The surface this binder covers is mixed: greasy side chains on strands, part of a helix, and loops that carry charge. It belongs to a DUF4258 domain-containing protein from Candidatus Aerophobetes bacterium Ae_b3a, and the sequence shown may be only one domain of it. The binder is a nanobody, a single antibody domain that reaches its target mostly through three loops, CDR1 to CDR3. Every structure and every outcome described here is computed; nothing was measured at the bench.

Target: MTLVSPRLEYTMAFDFSRTTSFRLRAKLLRYVILGKKTWRHIIKERHRGHVQYNEKLIRETLQNPDSIRQSEDDLDVYFYIKKAEKYWVGPGISVTTKEFRYLIVVVEKNRRFIITMYTSPKIQGGKQIWP

Starting nanobody: EVQLQESGGGLVQAGGSLRLSCAASGRTRRRYFMGWFRQAPGKEREFVAEIFLLVGPTYYADSVKGRFTISRDNAKNTVYLQMNSLKPEDTAVYYCAAWRAPPSDSTYWGQGTQVTVSS

The two are predicted to dock like this:
């Protein structure tokens, strides 16, 4: 039996060979900045995760989030949140389990920097401010 | 300035458990990562675990997944490493580290605590 519906992309997203940052469109803030060192930390320490970070998903999360939350512990922090579907294909007999994980892009509001991003099965923390 | 003090190291038999603590002093803010690295004699320092203090996502080296758990107590500015099912290969000096992102910041290091796992 062969599962033919791959859901996970392993493509490295942003190419910093000719720039040290990208300016990305973002709901509410107009744009946010992704720096090279931030991206390097994200992929260096977390690239073995099951949810593949890619440029399209990150841009969609910033431009068309499911929600934006403000951290109650740090009012200068926004969480841009989008549900991402993931399908798992195991070796041998394939069992497809529809799995949802949230991509959370963490943004410093005043300086418009992406601080980090991560995935989680749950949304934890913050007060919803959009929609 | 951030200063880090590790504690909880020691000698333990294989299969045993230890809990390391890292107390931070100075201006440790919610936008810090804190984590653990280890260095065995003759080897390079290697990543063990990290946590983002603001919201708590955690990451682990493959060699410790399922056995080690990093956690935080932000009220005490302290991060913990619970180490279970210890193996002789886990023998090392364990260093606490802290760093801010972004923009790029220097990494702050503790002085280390020895963990020795005997068979």
């Amino acid at each position: 039996m062969t599962l033919v519906s791959p859901r996970l992309e392993y493509t490295m997203a942003f190419d910093f060979s000719r720039t040290t940052s990208f300016r990305l469109r973002a709901k509410l803030l107009r744009y946010v900045i992704l720096g090279k060192k931030t991206w390097r930390h994200i992929i260096k320490e977390r690239h073995r995760g099951h949810v593949q970070y890619n440029e399209k998903l990150i841009r969609e999360t910033l431009q068309n989030p499911d929600s934006i939350r403000q951290s109650e512990d740090d009012l200068d922090v926004y969480f841009y949140i989008k549900k991402a579907e993931k399908y798992w294909v195991g070796p041998g007999i394939s069992v497809t389990t529809k799995e949802f994980r949230y991509l959370i892009v963490v943004v410093e509001k005043n300086r418009r920097f992406i601080i980090t991003m991560y995935t989680s099965p749950k949304i934890q923390g913050g007060k919803q401010i959009w929609p | 300035e951030v200063q880090l003090q590790e504690s909880g190291g020691g000698l333990v038999q294989a299969g045993g458990s230890l809990r390391l603590s890292c107390a931070a002093s100075g201006r440790t803010r919610r936008r810090y990562f804190m984590g653990w690295f280890r260095q065995a004699p003759g080897k390079e320092r290697e990543f063990v675990a990290e946590i983002f203090l603001l919201v708590g996502p955690t990451y682990y080296a493959d060699s410790v997944k399922g056995r080690f758990t990093i956690s935080r107590d932000n009220a005490k500015n302290t991060v913990y490493l619970q180490m279970n099912s210890l193996k002789p290969e886990d023998t090392a000096v364990y260093y606490c580290a802290a760093w801010r992102a972004p923009p790029s910041d220097s990494t702050y290091w503790g002085q280390g605590t020895q963990v020795t796992v005997s068979s």

Residues are numbered sequentially along each chain. In the starting model, the binder's F33 (CDR1) sits on the target's H41 and T116, while F52, L54, V55 and P57 (CDR2) cover a strand surface that includes V77, F79, I115, T116 and Y118. Charge works around them: the binder's R31 pairs with D74, D76 and E108, and its E50 with H41 and R46. Each variant below is built on the best design so far and compared with it.

Problem: Comment on whether E50R + L54P + P102L is predicted to favour or disfavour binding. E50 (CDR2) hydrogen-bonds to the target's H41 and forms a salt bridge with R46, L54 (CDR2) packs against V77 and F79, and P102 (CDR3) rests on I115.

Solution: It is predicted to disfavour binding, by a large margin, so the starting design stands. The model can't settle on how this variant sits, which leaves no new contacts to read. Putting a positive charge at 50, near the target's R46, plausibly hurts, but three mutations arrived together and the blame can't be divided.

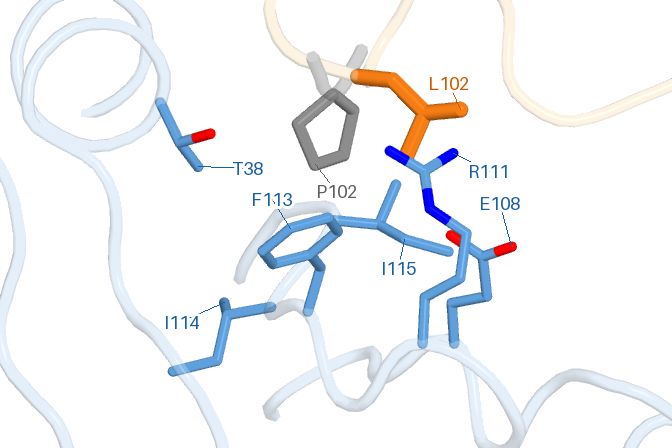
P102L in close-up, laid onto the earlier design's pose, with the old side chain grey, the new one orange and the target's residues, including R111, F113 and I115, blue. Throughout, dashed lines are the polar contacts of just the one model drawn; only those that persist from model to model count as bonds in the text.

Problem: Suppose P102S were present on its own. Would this become a poorer binder, by prediction? P102 is the CDR3 proline resting on the target's I115.

Solution: No, it is predicted to be about as good as before, and the best design so far is unchanged. S102 makes no steady contact with the target. Elsewhere the binder's R31 now touches I115, and its R100 pairs with E108. Those gains may offset the lost proline contact.

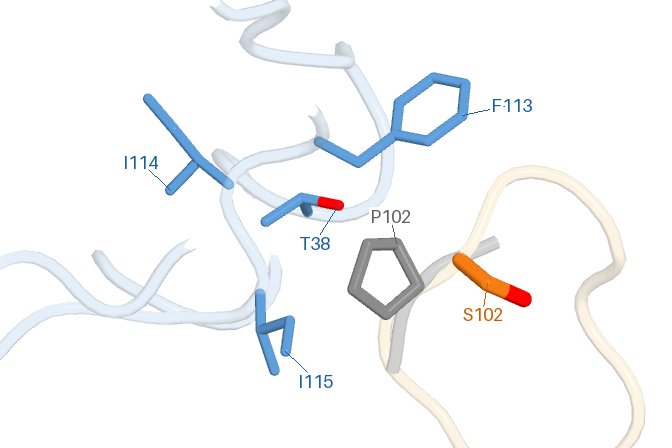
P102S in close-up, with the target's T38, F113, I114 and I115.

Problem: What is E50A likely to do to binding? It removes the CDR2 acid that hydrogen-bonds to the target's H41 and pairs with R46, though that acid also lies close to the like-charged E45.

Solution: The prediction is that it greatly diminishes binding, and the mutation is not kept. Again the model finds no pose it trusts. Alanine has no charge and cannot replace either polar contact, so the likely inference is that the acid's partnerships with H41 and R46 outweigh its closeness to E45.

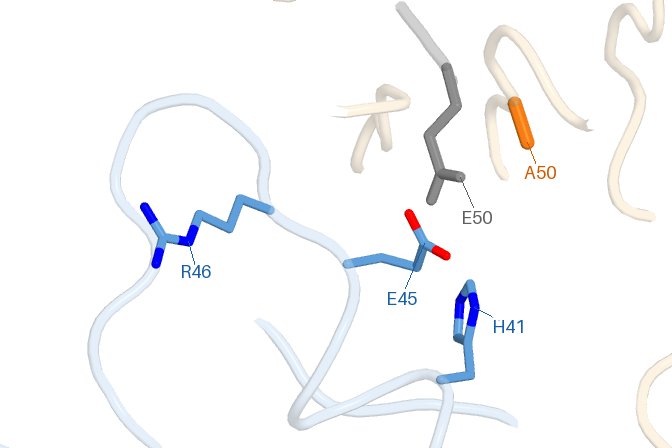
E50A in close-up, with the target's H41, E45 and R46.

Problem: What does R30L + A101M + P102S do to predicted binding? R30 (CDR1) has no steady target contact, A101 (CDR3) only grazes the target's I115, and P102 packs on that same isoleucine.

Solution: It strengthens predicted binding, and all three mutations carry forward. M101 now lies against the target's K37, H41 and I115, while S102 hydrogen-bonds to R111 and touches F113. L30 still reaches nothing steadily. P102S alone made no real difference, so the gain probably depends on the other mutations or on the combination; methionine's larger greasy side chain is a reasonable candidate.

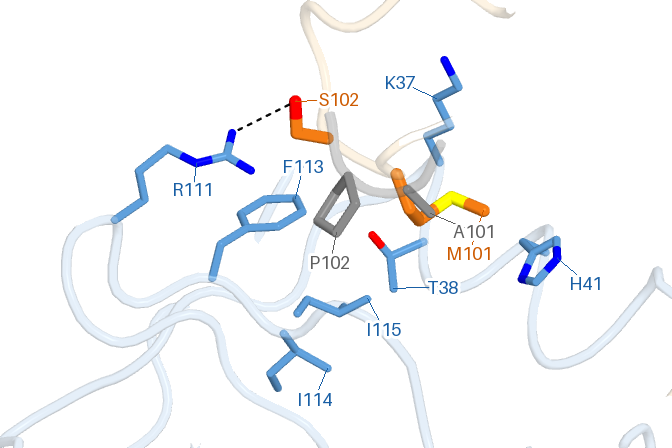
A101M and P102S in close-up, with the target's K37, H41, R111, F113 and I115 among the residues drawn.

Problem: Identify the impact of R29K + Y32R + L54F on predicted binding strength. R29 and Y32 (CDR1) have no steady contacts in the best design so far, and L54 packs on the target's V77.

Solution: Predicted binding strength falls sharply, and the previous best remains. This happens even though R32 forms salt bridges with D74, D76 and E108, and F54 touches D73, D74 and V77. Meanwhile the binder's F33 and M101 both lose H41, and M101 also loses K37. Perhaps the new charge pairs come at the expense of those contacts, but the model doesn't settle it.

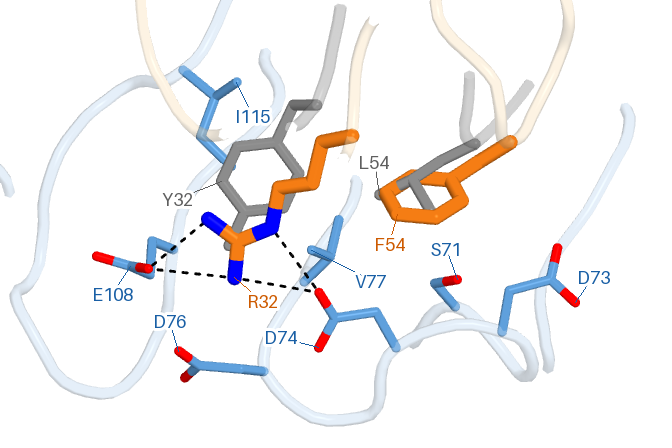
Y32R and L54F in close-up, with the target's D73, D74, D76, V77 and E108 among the residues drawn.

Problem: Assess whether F33L + L54I + S102L damages predicted binding. F33 packs on the target's H41 and T116, L54 on V77, and S102 hydrogen-bonds to R111 while touching F113.

Solution: It does, and predicted binding suffers badly; none of the three is kept. L33 holds H41 but loses T116, and L102 still touches R111 and F113 without the hydrogen bond. I54 keeps V77 and adds S71 and D73. The binder's F52 also drops V106. Swapping an aromatic ring and a polar group for plain greasy chains may be the cost, though no single mutation is isolated.

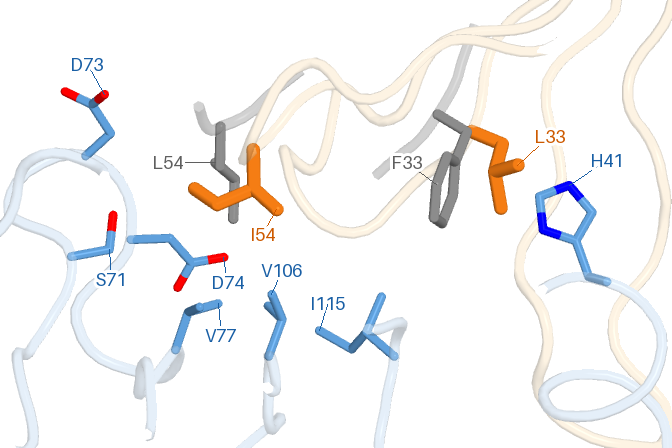
F33L and L54I in close-up, with the target's H41, S71, D73, V77 and V106 among the residues drawn.

Problem: Comment on whether L54H + S102Y + P103V is predicted to favour binding. L54 packs on the target's V77, S102 bonds to R111 and touches F113, and the CDR3 proline P103 also packs on F113.

Solution: It is predicted to disfavour binding, plainly though not drastically, so the best design so far stays. H54 hydrogen-bonds to S71 and touches V77 and F79. Y102 hydrogen-bonds to E108 in place of R111, and V103 loses F113, barely reaching K37. Those losses may matter, but the added contacts elsewhere leave the result only partly explained.

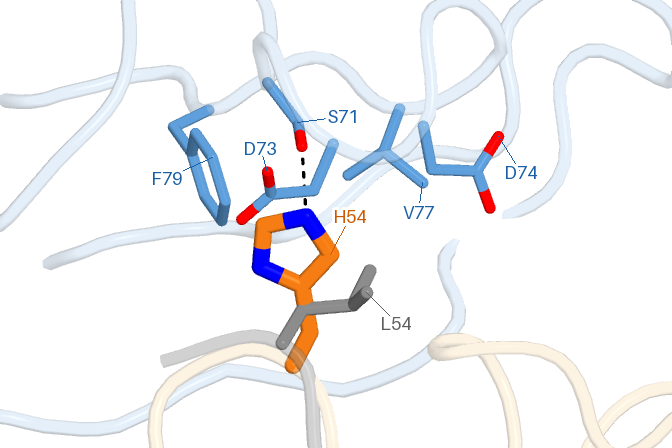
L54H in close-up, with the target's S71, D73, D74, V77 and F79.

Problem: Suppose L54F + Y59F + R100Y were present. Would the prediction be a poorer binder? L54 packs on the target's V77, Y59 (CDR2) hydrogen-bonds to R48, and R100 (CDR3) pairs with E108 while sitting near the like-charged R111.

Solution: Yes, a much poorer one is predicted, and nothing carries over. F54 gains company, touching S71, D74, V77 and F79. F59, which has no hydroxyl, loses R48 and rests on E45 and R46 instead. Y100 hydrogen-bonds to E108, touches I115, and makes a backbone hydrogen bond to K37. The lost polar contact at 59 may contribute, but the contacts don't account for so large a drop.

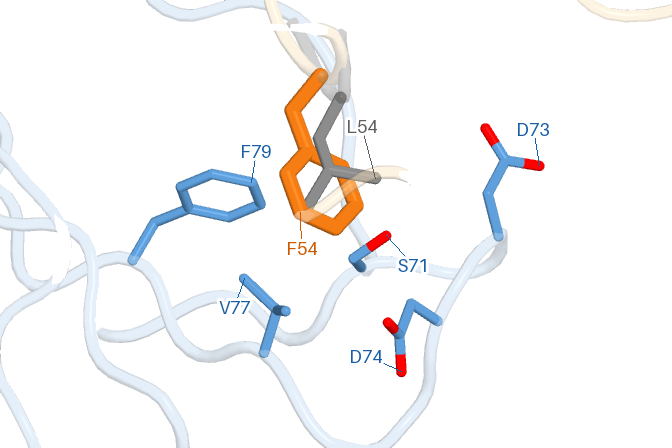
L54F in close-up, with the target's S71, D73, D74, V77 and F79.

Problem: What is Y32F + L54P + Y59R likely to do to binding? Y32 has no steady target contact, L54 packs on V77, and Y59 hydrogen-bonds to R48.

Solution: The prediction is a large loss, so the best design so far holds its place. F32 still touches nothing steadily. P54 only grazes S71 and D73, giving up V77. R59 forms a salt bridge with E45 but sits near the like-charged K44. The lost greasy contact at 54 is one likely factor, with the mutations at 32 and 59 confounding it.

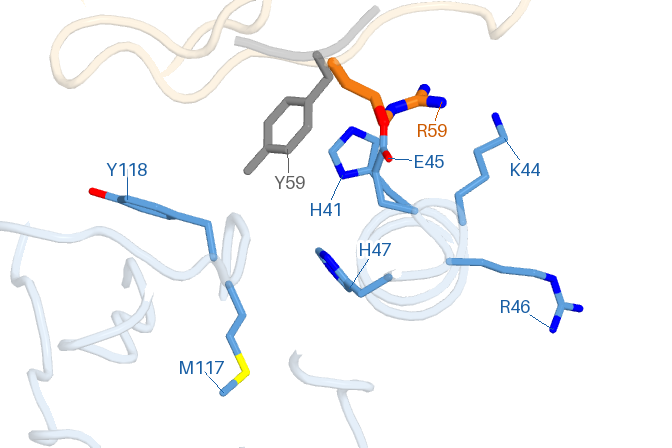
Y59R in close-up, with the target's K44, E45 and R46 among the residues drawn.

Problem: What does R100S do to predicted binding? R100 forms a salt bridge with the target's E108, but its positive charge also lies close to R111.

Solution: It strengthens predicted binding, and S100 becomes part of the best design so far. The salt bridge is gone, and the residue's backbone now hydrogen-bonds to K37. With no other mutation present, the gain belongs to this swap. Removing a positive charge from beside R111 is the likely reason, worth more here than the pair with E108.

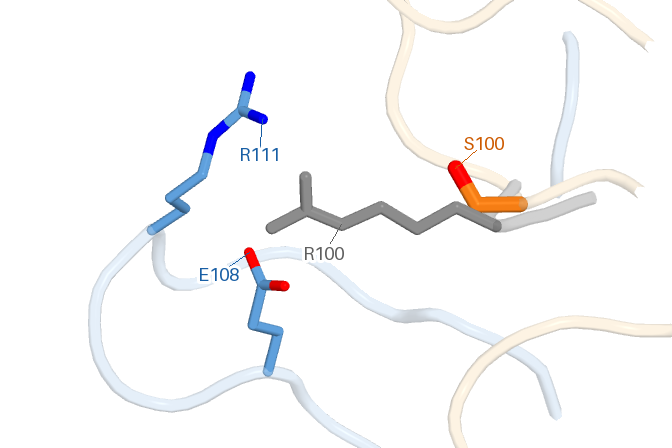
R100S in close-up, with the target's E108 and R111.

Problem: Identify the impact of L30R + M101L + S104D on predicted binding strength. L30 now packs on the target's D73, M101 spans K37, T38, H41 and I115, and S104 (CDR3) barely reaches R111.

Solution: Predicted binding strength drops heavily, and the trio is left behind. R30 gains a salt bridge with D73, yet L101 keeps only H41 of methionine's four contacts, and D104 still just grazes R111. The binder's E50 loses its packing on H41, and S100 loses its backbone bond to K37. Leucine's shorter reach at 101 may be part of the problem, though it isn't tested alone.

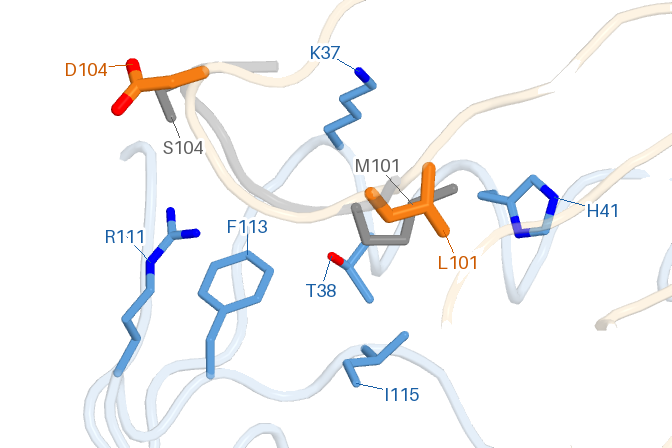
M101L and S104D in close-up, with the target's K37, T38, H41, R111 and I115 among the residues drawn.

Problem: Assess whether F33N + F52S + S104D damages predicted binding. F33 packs on the target's H41 and T116, F52 on V106, I115 and T116, and S104 just brushes R111.

Solution: It does, severely by prediction, and the design reverts to the best so far. N33 barely touches H41, S52 has no steady contact at all, and D104 merely grazes K37. The likely reason is that small polar side chains can't replace two aromatic rings against a largely greasy surface, although the three changes are not separated.

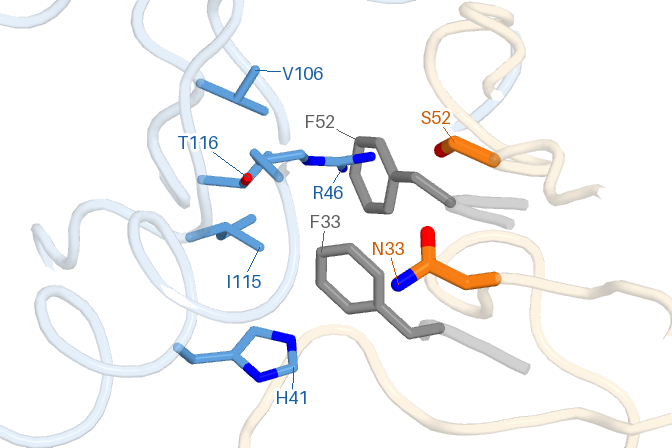
F33N and F52S in close-up, with the target's H41, R46, V106, I115 and T116.

Problem: Comment on whether P57I + S106D + T107D is predicted to favour or disfavour binding. P57 (CDR2) packs on the target's Y118; S106 and T107 (CDR3) have no steady contacts.

Solution: It is predicted to favour binding, and all three mutations are carried forward. I57 keeps its place on Y118, D106 still makes no steady contact, and D107 forms a salt bridge with K37. That new pairing of opposite charges is the most visible change and a plausible source of the gain, but the mutations came as a set.

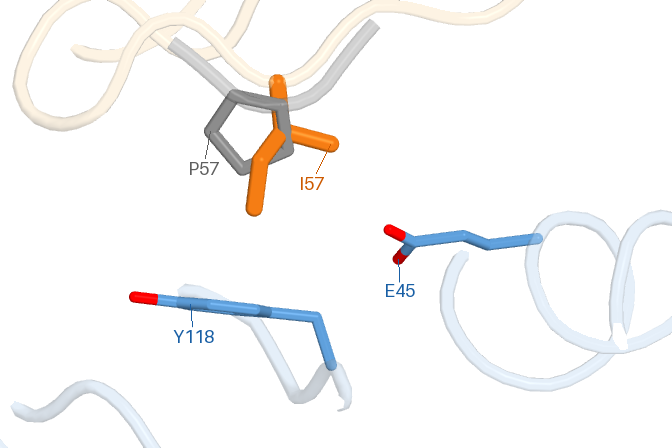
P57I in close-up, with the target's E45 and Y118.

Problem: Suppose F52G were present by itself. Would the prediction be a poorer binder? F52 is the CDR2 ring packed on the target's V106, I115 and T116.

Solution: Yes, a far poorer one is predicted, and F52 stays. G52 has no side chain to offer and makes no steady contact. The binder's V55 also loses F79, its P103 loses F113, and its E50 ends up close to the like-charged E45. Because this is a single mutation, the loss can be assigned to removing the phenylalanine, most likely through its greasy contact area.

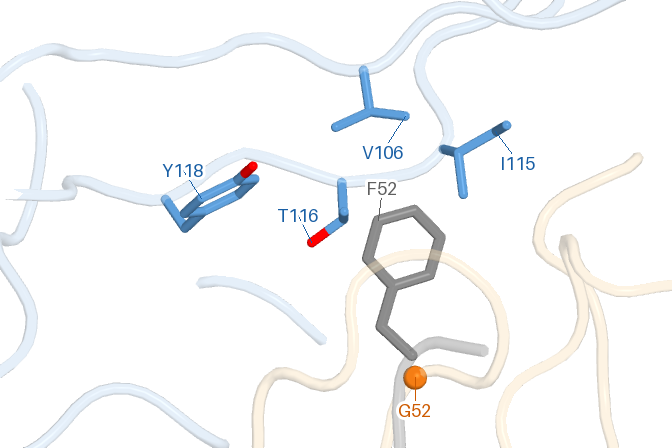
F52G in close-up, with the target's V106, I115, T116 and Y118.

Problem: What is L54N + V55E + M101F likely to do to binding? L54 touches the target's D73, D74 and V77, V55 packs on F79 and Y118, and M101 covers K37, T38, H41 and I115.

Solution: The prediction is a large loss, and the best design so far is untouched. The model gives no trustworthy pose, so the new contacts are unknown. An acid at 55, where valine met two aromatic rings, is a plausible culprit, but it can't be separated from the other two changes.

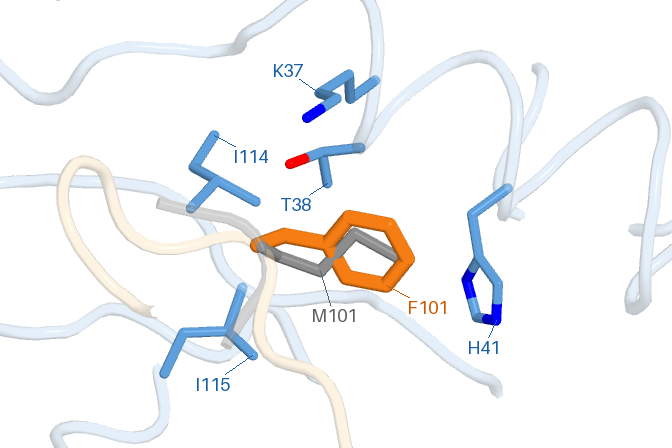
M101F in close-up, with the target's K37, T38, H41, I114 and I115.

Problem: What does S104T do to predicted binding? S104 barely reaches the target's R111.

Solution: Nothing notable; predicted binding holds steady, and serine is retained. T104 does form a hydrogen bond to R111, but this extra polar contact seems to add little, perhaps because the binder's S102 and D105 already engage that arginine.

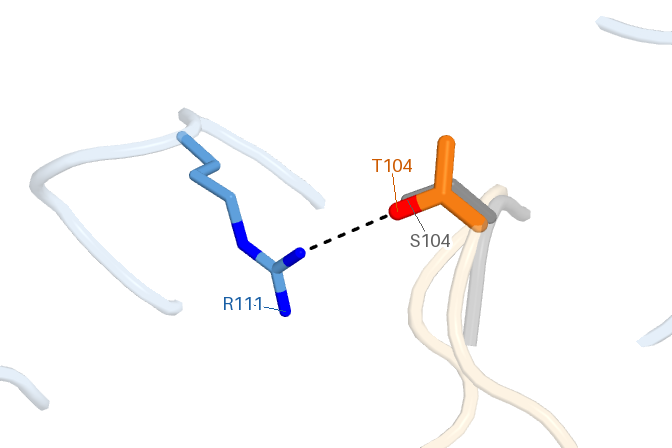
S104T in close-up, with the target's R111.

Problem: Identify the impact of S104R on predicted binding strength. The same serine, still only grazing R111, is exchanged for a long, positively charged side chain.

Solution: Predicted binding strength is essentially unaffected, and the mutation isn't adopted. R104 packs on R111 while bringing like charge close to it. Contact and repulsion may roughly cancel.

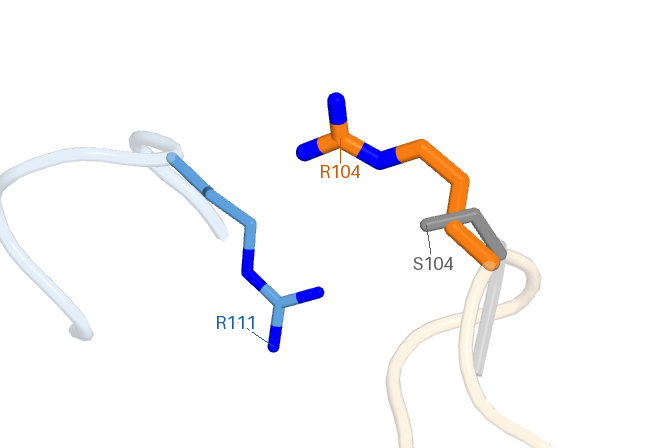
S104R in close-up, with the target's R111.

The best design overall is the one that gained P57I + S106D + T107D, on top of R30L, A101M, P102S and R100S. It is predicted to bind far better than the starting nanobody, with a confidently modelled interface.

Final nanobody: EVQLQESGGGLVQAGGSLRLSCAASGRTRLRYFMGWFRQAPGKEREFVAEIFLLVGITYYADSVKGRFTISRDNAKNTVYLQMNSLKPEDTAVYYCAAWSMSPSDDDYWGQGTQVTVSS

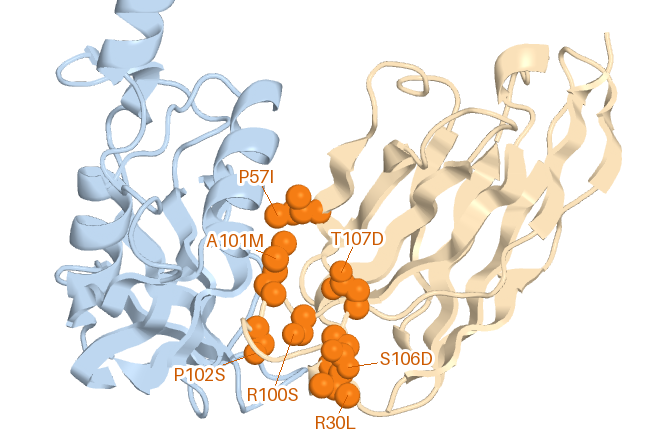
The whole final complex, with the target pale blue, the binder pale orange and the side chains that differ from the start shown as orange spheres.

What does this target want from a binder? The predictions favour a greasy CDR2 centred on F52, which packs on the target's V106, I115 and T116; losing that ring alone is very costly. F33, L54 and V55 extend the greasy contact, and every variant that changed one of them is predicted to be worse, though always in company with other mutations. Position 57 accepts isoleucine against Y118, at least within a winning set.

Charge needs placing with care. An acid at 50, beside the target's H41 and R46, looks essential, since alanine alone is enough to ruin the prediction. D105 and D107 pair with R111 and K37 in the final model, though the benefit of D107 was never isolated. Near R111, serine at 100 is predicted to beat arginine, yet position 104 tolerates arginine, so like charge isn't equally harmful everywhere.

In CDR3, methionine at 101 fits the surface formed by K37, T38, H41 and I115; leucine and phenylalanine there appear only in losing combinations. Serine at 102 is safe, while leucine and tyrosine there also appear only in losing sets. Above all, the predictions favour keeping the greasy core and the acid at 50, and caution against counting contacts: several variants gain salt bridges or hydrogen bonds and are still predicted to bind worse.